Substitutions in a minibinder against a histidine phosphatase family protein

The starting design is a helical minibinder of 78 residues that rests its fourth helix and tail against a histidine phosphatase family protein from Oscillospiraceae. All the complexes here are computer models, and their binding outcomes are predicted, not measured.

Target: MREFRQSSRMPDMELLLIRHAPTPGNLEKRYIGRTDEPIMQPLPVPIPSYPQVERVYISPMLRCRQTAQLLFGGCKPLILEDLRECDFGAFEGKKYAQLCGDSRYRAWIAGELDAPPGGESAAAFRSRCCAAFGHAVRLCIRDKIARAAFVAHGGTLMAILERYANAREAQSFYAWQAAPLCGWAAKTTPDAWIREQALFDIQSIGG

Starting design: MLTVKELLDKIEKGLKEDDMEETMDTFEELIDNHGGDIPEKYKDRLERLLKIFLHKTDDSDKRVRTIIRKLFSILTLF

In silico complex, binder last:
Amino acid sequence: MREFRQSSRMPDMELLLIRHAPTPGNLEKRYIGRTDEPIMQPLPVPIPSYPQVERVYISPMLRCRQTAQLLFGGCKPLILEDLRECDFGAFEGKKYAQLCGDSRYRAWIAGELDAPPGGESAAAFRSRCCAAFGHAVRLCIRDKIARAAFVAHGGTLMAILERYANAREAQSFYAWQAAPLCGWAAKTTPDAWIREQALFDIQSIGG
Amino acid sequence: MLTVKELLDKIEKGLKEDDMEETMDTFEELIDNHGGDIPEKYKDRLERLLKIFLHKTDDSDKRVRTIIRKLFSILTLF
């Protein structure tokens, strides 16, 4: 049975978590983390339509700025540096075929190295993404935002959703994968966030 | 040596029958023998099979995680 919404109570806050549009390196199956590529022109996939939002947070990377302009051009984006993709260090710009014989890559994939050489550990990456998202959610609650969008990266979305999805909807890290320009709509409330830091009613979007 | 299509057929059967050891063996064979050059026409199917595998496995297992991470790289899912 659904409860009737009262006029004096804030509605659920909706958060759209969206992966940037594809870049040339993505199409070539290369690791693109700190490498600052533009999105494809023309785009090789359809552009989804998303509802209007009151606020847009983006990763600082060019591909996220361009994607936010494409999807939410009426809203000036707010940059969160810590939403940037994992730094893949020595593996940046390379494909699996170039890396599969590299002993450092094999060790990193196997979990025997914490980070790509010269790059960022998974733990550090996930921690900063989650902290940045949590900060933005608190600002949205303070400012009584009803709908906000986050335009970021595949790894960033997976880290956030693994950490903050409520227990009933929890999935492993990799299960939160999204295609370019796609992602997840989630809800929270001031109470759910303050008490549990929880996202609920999580649905795939853009596909 | 099995083709990409034959390997995908084996993976699908393994997943349906919950034969996770055979499924992992077959994913590893696909990655080792074809990972550098999987034909585009098979990438959507491979991605769908990977999603089923993700739901049936626990990525705390090192072998499972290694397969997933290699396929994410091959399919550009990050």

The fourth helix lies across the target's Tyr31, Tyr96, Trp108, Ile109, Met158 and Tyr174, a largely aromatic and hydrophobic surface. The tail reaches target Arg19 and Gln177, while the third helix meets target Lys29 and Tyr174. Each mutant is made from and compared with the incumbent, the best design so far.

Binder Phe72 rests against target Met158, Tyr174 and Gln177. If a mutant with tyrosine in place of Phe72 were built, would it beat the starting design?

Prediction: Probably not; it is expected to fall short. No reliable pose emerges, but the added hydroxyl may be costly to bury beside a methionine.

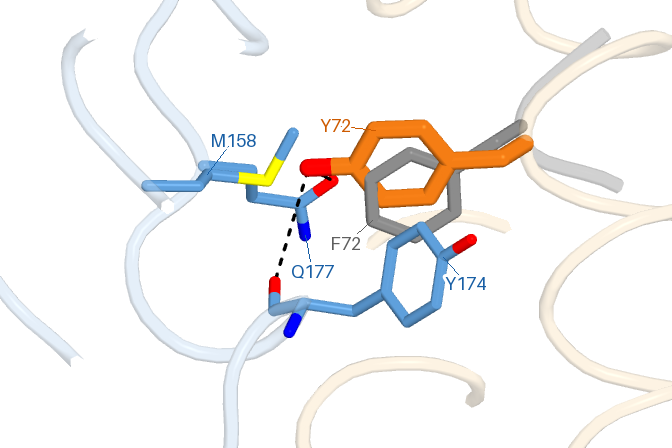
Tyrosine in place of Phe72 beside target Met158, Tyr174 and Gln177, with the old side chain gray, the new one orange and target residues blue. Dashes in these pictures mark polar contacts in a single prediction; only those that persist from model to model count as bonds in the text.

Binder Leu75 only grazes target Lys29. Aspartate in place of Leu75: keep or toss?

Prediction: Toss; modelled binding is far worse. The mutant cannot be placed with confidence. With so little target contact to lose, leucine may matter mainly for the binder's own packing.

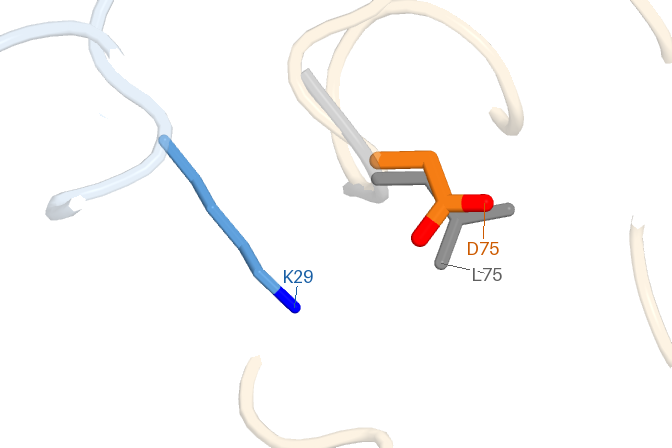
Aspartate in place of Leu75, with target Lys29.

Binder Phe78 touches target Met158 and Tyr174, and its backbone hydrogen-bonds to target Arg19. In which direction does tyrosine in place of Phe78 push binding?

Prediction: Nowhere; computed binding stays about level. Tyrosine keeps the backbone bond but leans on target Tyr31 instead, apparently an even trade. Phe78 stays.

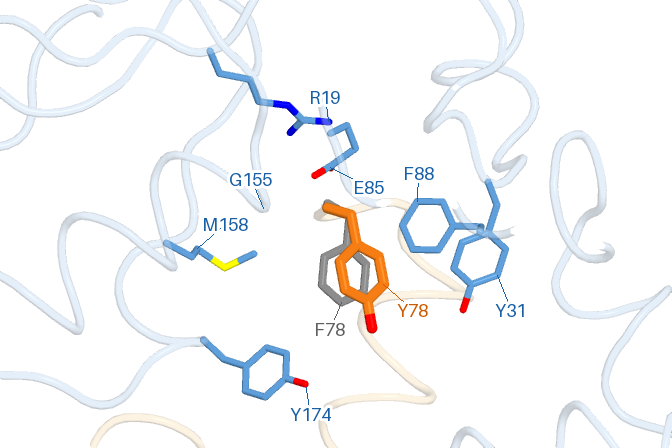
Tyrosine in place of Phe78, with target Arg19, Tyr31, Phe88, Met158 and Tyr174.

Binder Ser73 sits against target Tyr31 and Tyr96. Does glycine in place of Ser73 tend to improve or spoil binding?

Prediction: It improves modelled binding greatly, and this mutant becomes the incumbent. Glycine just brushes target Lys29, Tyr31, Tyr96 and Tyr105. Binder Thr76 gains contact with target Arg30, while binder Thr66 leaves target Ile109. Glycine usually costs helix stability, but here removing the side chain may let the helix settle against the crowded tyrosines.

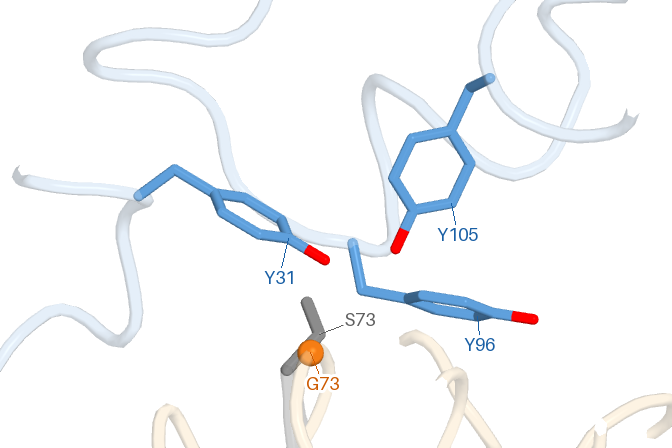
Glycine in place of Ser73, with target Tyr31, Tyr96 and Tyr105.

Binder Lys43 touches the like-charged target Lys29, and binder Ile74 rests on target Tyr96. Could tyrosine in place of Lys43, with glycine in place of Ile74, give a tighter hold?

Prediction: No, a far looser hold is expected. There is no dependable pose to inspect. Consecutive glycines may weaken the helix while removing hydrophobic contact, though either substitution could be responsible.

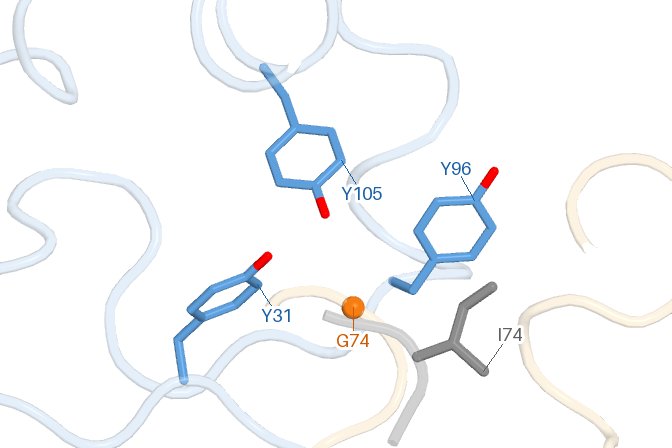
Glycine in place of Ile74, with target Tyr31, Tyr96 and Tyr105.

Binder Thr76 contacts target Lys29 and Arg30, with a backbone hydrogen bond to target Arg19. Would a mutant with glycine in place of Thr76 beat the incumbent?

Prediction: Most likely, yes, and it is carried forward. Glycine only skims target Arg19 and Lys29, so its contacts do not explain the predicted gain. A more flexible backbone may help the tail fit.

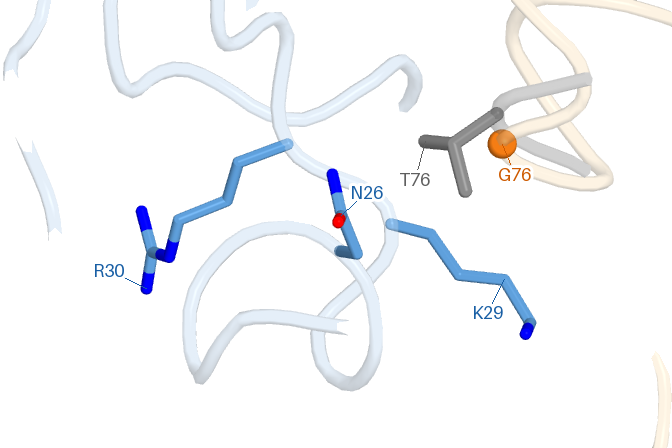
Glycine in place of Thr76, with target Asn26, Lys29 and Arg30.

Binder Lys43 still faces target Lys29, and binder Lys70 lies on target Tyr96 and Ile109. Glutamate in place of Lys43, with tyrosine in place of Lys70: keep or toss?

Prediction: Keep; computed binding improves, and both enter the incumbent. Glu43 forms a salt bridge with target Lys29, and Tyr70 retains the lysine's partners. Binder Lys62 and Arg69 lose packing against target Ala110 and Trp108, respectively. Turning repulsion into attraction could help, as could laying a ring on a hydrophobic patch, but their shares cannot be separated.

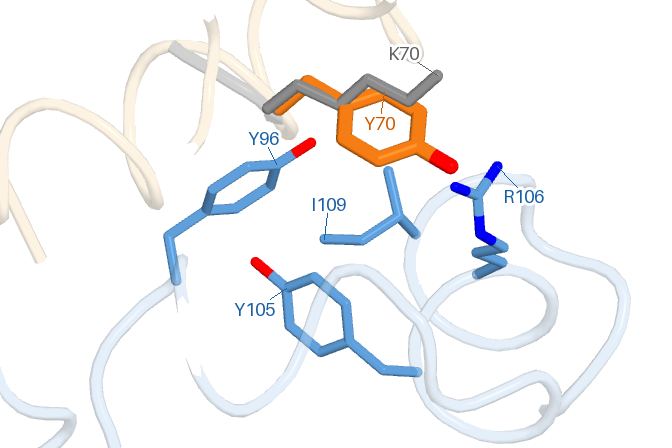
Tyrosine in place of Lys70, with target Tyr96, Tyr105, Arg106 and Ile109.

Binder Arg69 hydrogen-bonds to target Tyr174 and the backbone of target Trp108 and Ile109, while binder Gly73 lightly meets target Lys29, Tyr31, Tyr96 and Tyr105. Which way do valine in place of Arg69 and threonine in place of Gly73 push binding?

Prediction: Downward, in the model. Valine keeps contact with target Ile109 and Tyr174 but loses the hydrogen bonds. Threonine bonds to target Tyr31 and Tyr105, and binder Phe72 loses target Met158. The cost may come from the missing arginine, renewed crowding at position 73, or both.

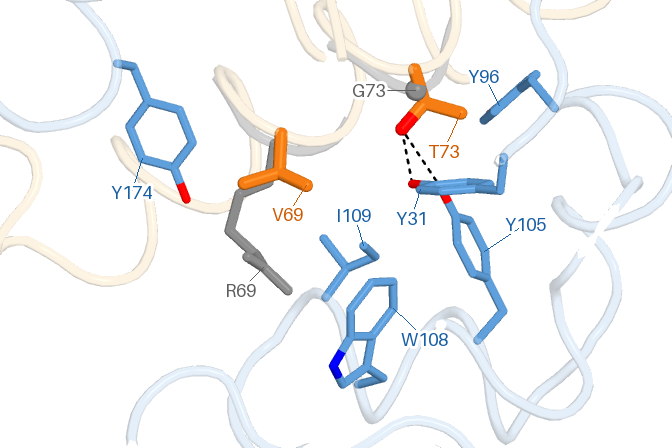
Valine in place of Arg69 and threonine in place of Gly73, with target Tyr31, Tyr96, Tyr105, Trp108, Ile109 and Tyr174.

Binder Phe78 now nestles against target Phe88, Met158 and Tyr174. In this setting, does tyrosine in place of Phe78 tend to help or harm binding?

Prediction: It seems to do neither in the model, and the incumbent stands. Tyrosine keeps those partners, adding target Tyr31 and a backbone hydrogen bond to target Arg19. Extra contacts alone evidently need not bring a gain.

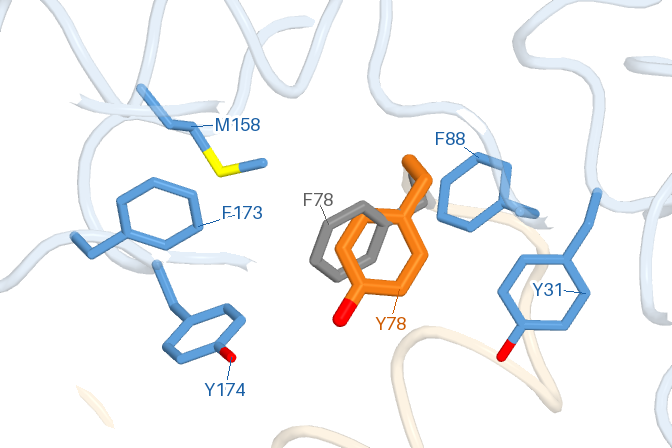
Tyrosine in place of Phe78, with target Tyr31, Phe88, Met158 and Tyr174.

Binder Ile74 leans on target Tyr96. Could tryptophan in place of Ile74 tighten the hold?

Prediction: No, the modelled hold is looser. Tryptophan still meets target Tyr96, and binder Lys51 gains a hydrogen bond to target Gln177, but binder Phe78 loses target Met158 and Tyr174. The bulky ring may displace the tail.

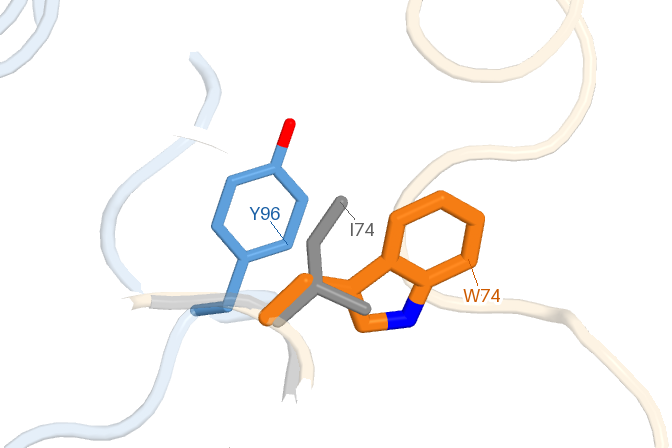
Tryptophan in place of Ile74, with target Tyr96.

Binder Leu54 touches target Tyr174, and binder Leu77 meets target Gln177 through packing and a backbone hydrogen bond. Would tyrosine in place of Leu54, with phenylalanine in place of Leu77, outdo the incumbent?

Prediction: Probably not; weaker binding is expected. Tyr54 adds contact with target Ala175, but Phe77 loses the backbone bond. Target Tyr174 also loses its hydrogen bond with binder Arg69 and its contact with binder Phe78. One or both rings may be too large for this arrangement.

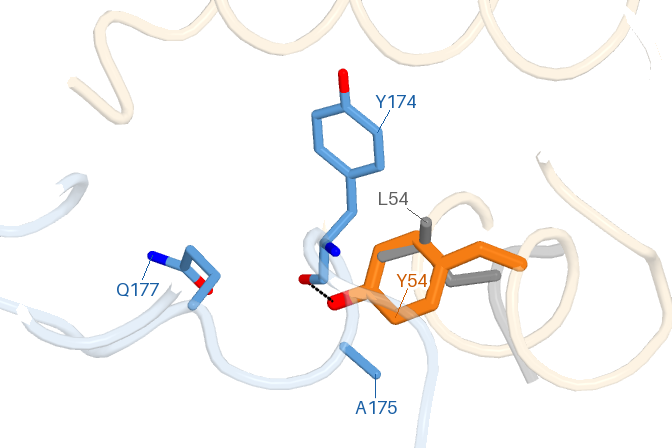
Tyrosine in place of Leu54, with target Tyr174, Ala175 and Gln177.

Binder Asp59 and Ile68 both contact target Tyr174. Proline in place of Asp59, with tyrosine in place of Ile68: keep or toss?

Prediction: Either; computed binding is about the same, so the incumbent stays. Both newcomers touch target Tyr174, and proline also reaches target Ser172. Target Tyr174 gains binder Arg65 but loses binder Phe78 and the hydrogen bond from binder Arg69, changes that may cancel.

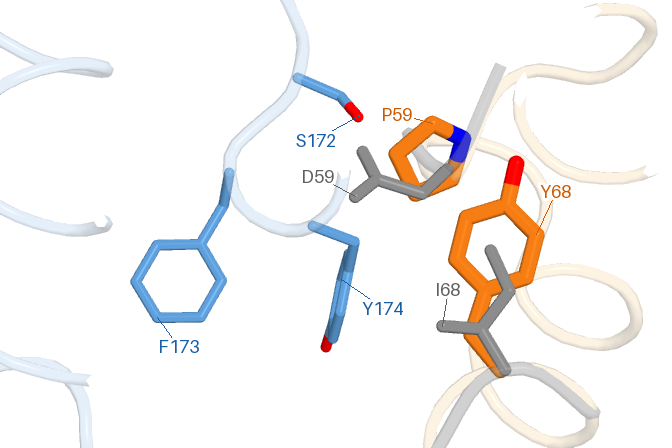
Proline in place of Asp59 and tyrosine in place of Ile68, with target Ser172, Phe173 and Tyr174.

Binder Leu77 lies against target Gln177 and bonds to it through the backbone. In which direction does isoleucine in place of Leu77 move binding?

Prediction: Nowhere much, as modelled, and leucine is retained. The packing goes but the backbone bond survives, and binder Asp59 gains hydrogen bonds to target Ser172 and the backbone of target Phe173 and Tyr174. These may offset a small loss.

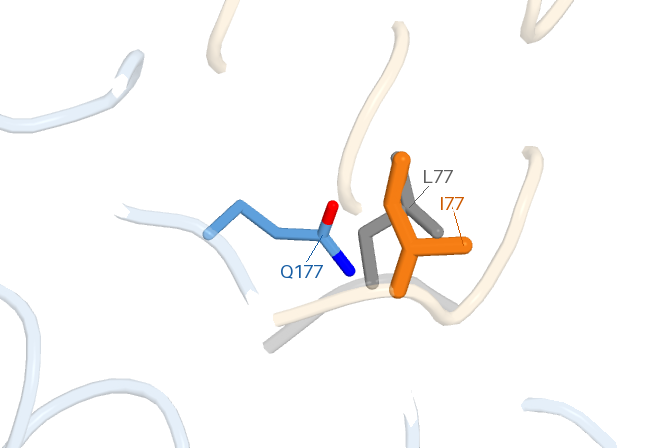
Isoleucine in place of Leu77, with target Gln177.

Binder Asp59 reaches target Tyr174 from a loop. Does valine in place of Asp59 tend to improve or spoil binding?

Prediction: Neither, by computation, and it is not adopted. Valine touches target Ser172 instead. Together with the proline mutant, this suggests a tolerant position.

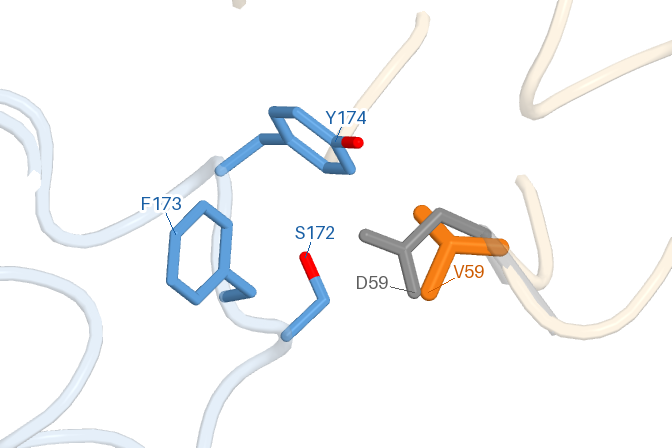
Valine in place of Asp59, with target Ser172, Phe173 and Tyr174.

Binder Arg65 makes only glancing contact with target Tyr174. Could asparagine in place of Arg65 give a firmer hold?

Prediction: No, the expected hold stays similar, and arginine remains. Asparagine's contact is just as faint, while binder Arg69 regains packing against target Trp108. Position 65 probably contributes little.

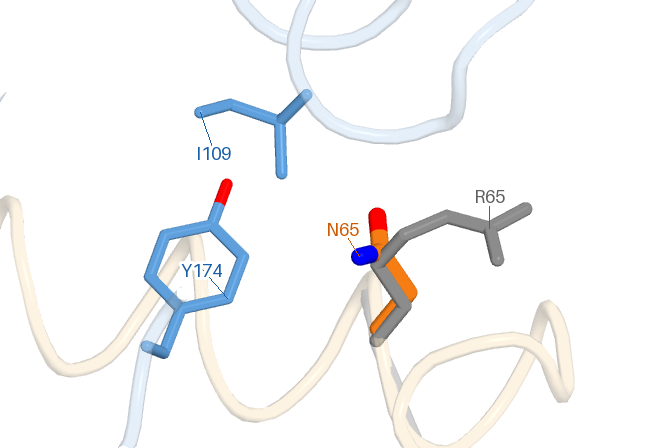
Asparagine in place of Arg65, with target Ile109 and Tyr174.

Binder Phe72 sits among target Met158, Tyr174 and Gln177, and binder Leu75 brushes target Lys29. Would tryptophan in place of Phe72, with tyrosine in place of Leu75, beat the incumbent?

Prediction: Probably not; it is expected to fall far short. Tyr75 gains a backbone hydrogen bond to target Lys29, but Trp72 misses target Met158, and binder Leu77 comes away from target Gln177. Added bulk may unseat the end of the helix, though neither substitution is tested alone.

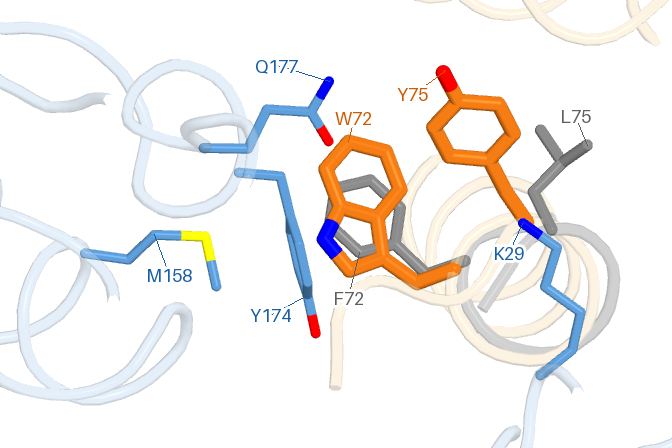
Tryptophan in place of Phe72 and tyrosine in place of Leu75, with target Lys29, Met158, Tyr174 and Gln177.

Binder Ile68 presses against target Tyr174. Aspartate in place of Ile68: keep or toss?

Prediction: Toss; computed binding drops sharply. Aspartate hardly reaches target Tyr174, which also loses binder Asp59 and Arg69, and binder Asp59 ends up near the like-charged target Glu162. A short, charged side chain probably cannot supply the nonpolar surface that isoleucine or tyrosine offers this ring.

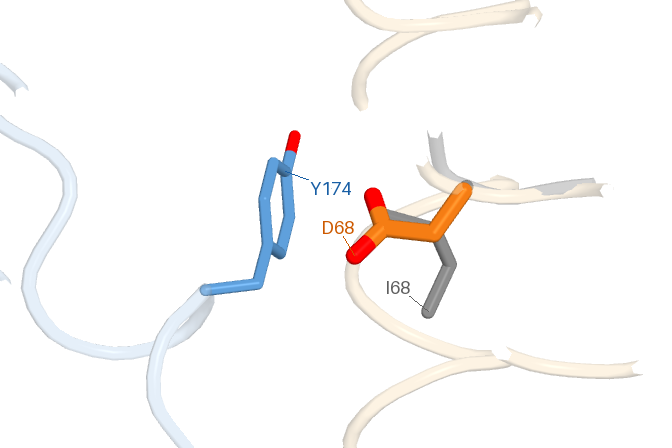
Aspartate in place of Ile68, with target Tyr174.

Binder Phe78 ends the chain against target Phe88, Met158 and Tyr174. Which way does tryptophan in place of Phe78 push binding?

Prediction: Neither way; modelled binding stays about level, and phenylalanine is kept. Tryptophan holds the same partners and adds target Tyr31 and a backbone hydrogen bond to target Arg19. The site appears to have room for different aromatic rings.

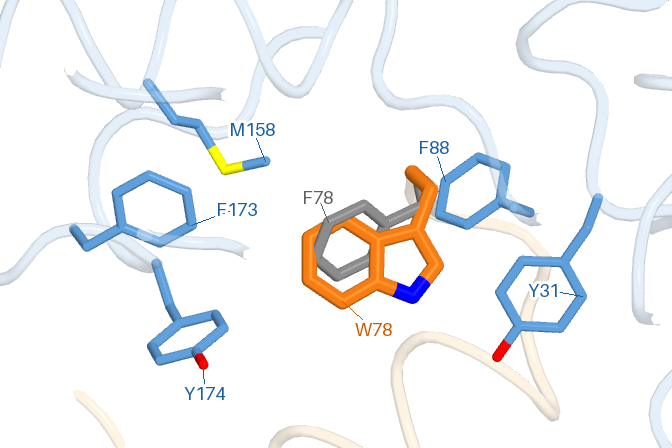
Tryptophan in place of Phe78, with target Tyr31, Phe88, Met158 and Tyr174.

The best design overall carries glutamate in place of Lys43, tyrosine in place of Lys70, and glycine in place of both Ser73 and Thr76. It is predicted to bind far better than the start, with a confidently modelled interface.

Final design: MLTVKELLDKIEKGLKEDDMEETMDTFEELIDNHGGDIPEKYEDRLERLLKIFLHKTDDSDKRVRTIIRYLFGILGLF

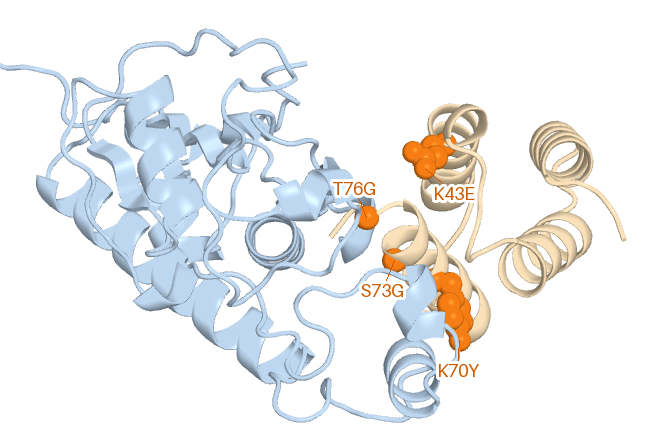
The whole final complex, with the target pale blue, the binder pale orange and the side chains that differ from the start as orange spheres.

What does this target want from a binder? The predictions favor hydrophobic side chains around target Tyr174 and Met158, supplied by binder Leu54, Ile68, Phe72 and an aromatic residue at position 78. Binder Tyr70 and Ile74 cover target Tyr96, Arg69 hydrogen-bonds to the target's backbone, and the backbone of binder Leu77 bonds to target Gln177. Glycine is favored at binder positions 73 and 76, each on its own evidence, whereas Glu43, opposite target Lys29, is supported only together with Tyr70. Binder positions 59 and 65 appear tolerant.

The predictions argue against aspartate at binder position 68 or 75, tyrosine at 72 and tryptophan at 74. Less certainly, because the substitutions come in pairs, they also discourage removing the side chain of Ile74, giving up Arg69, and putting larger rings at 54 and 77 or at 72 and 75.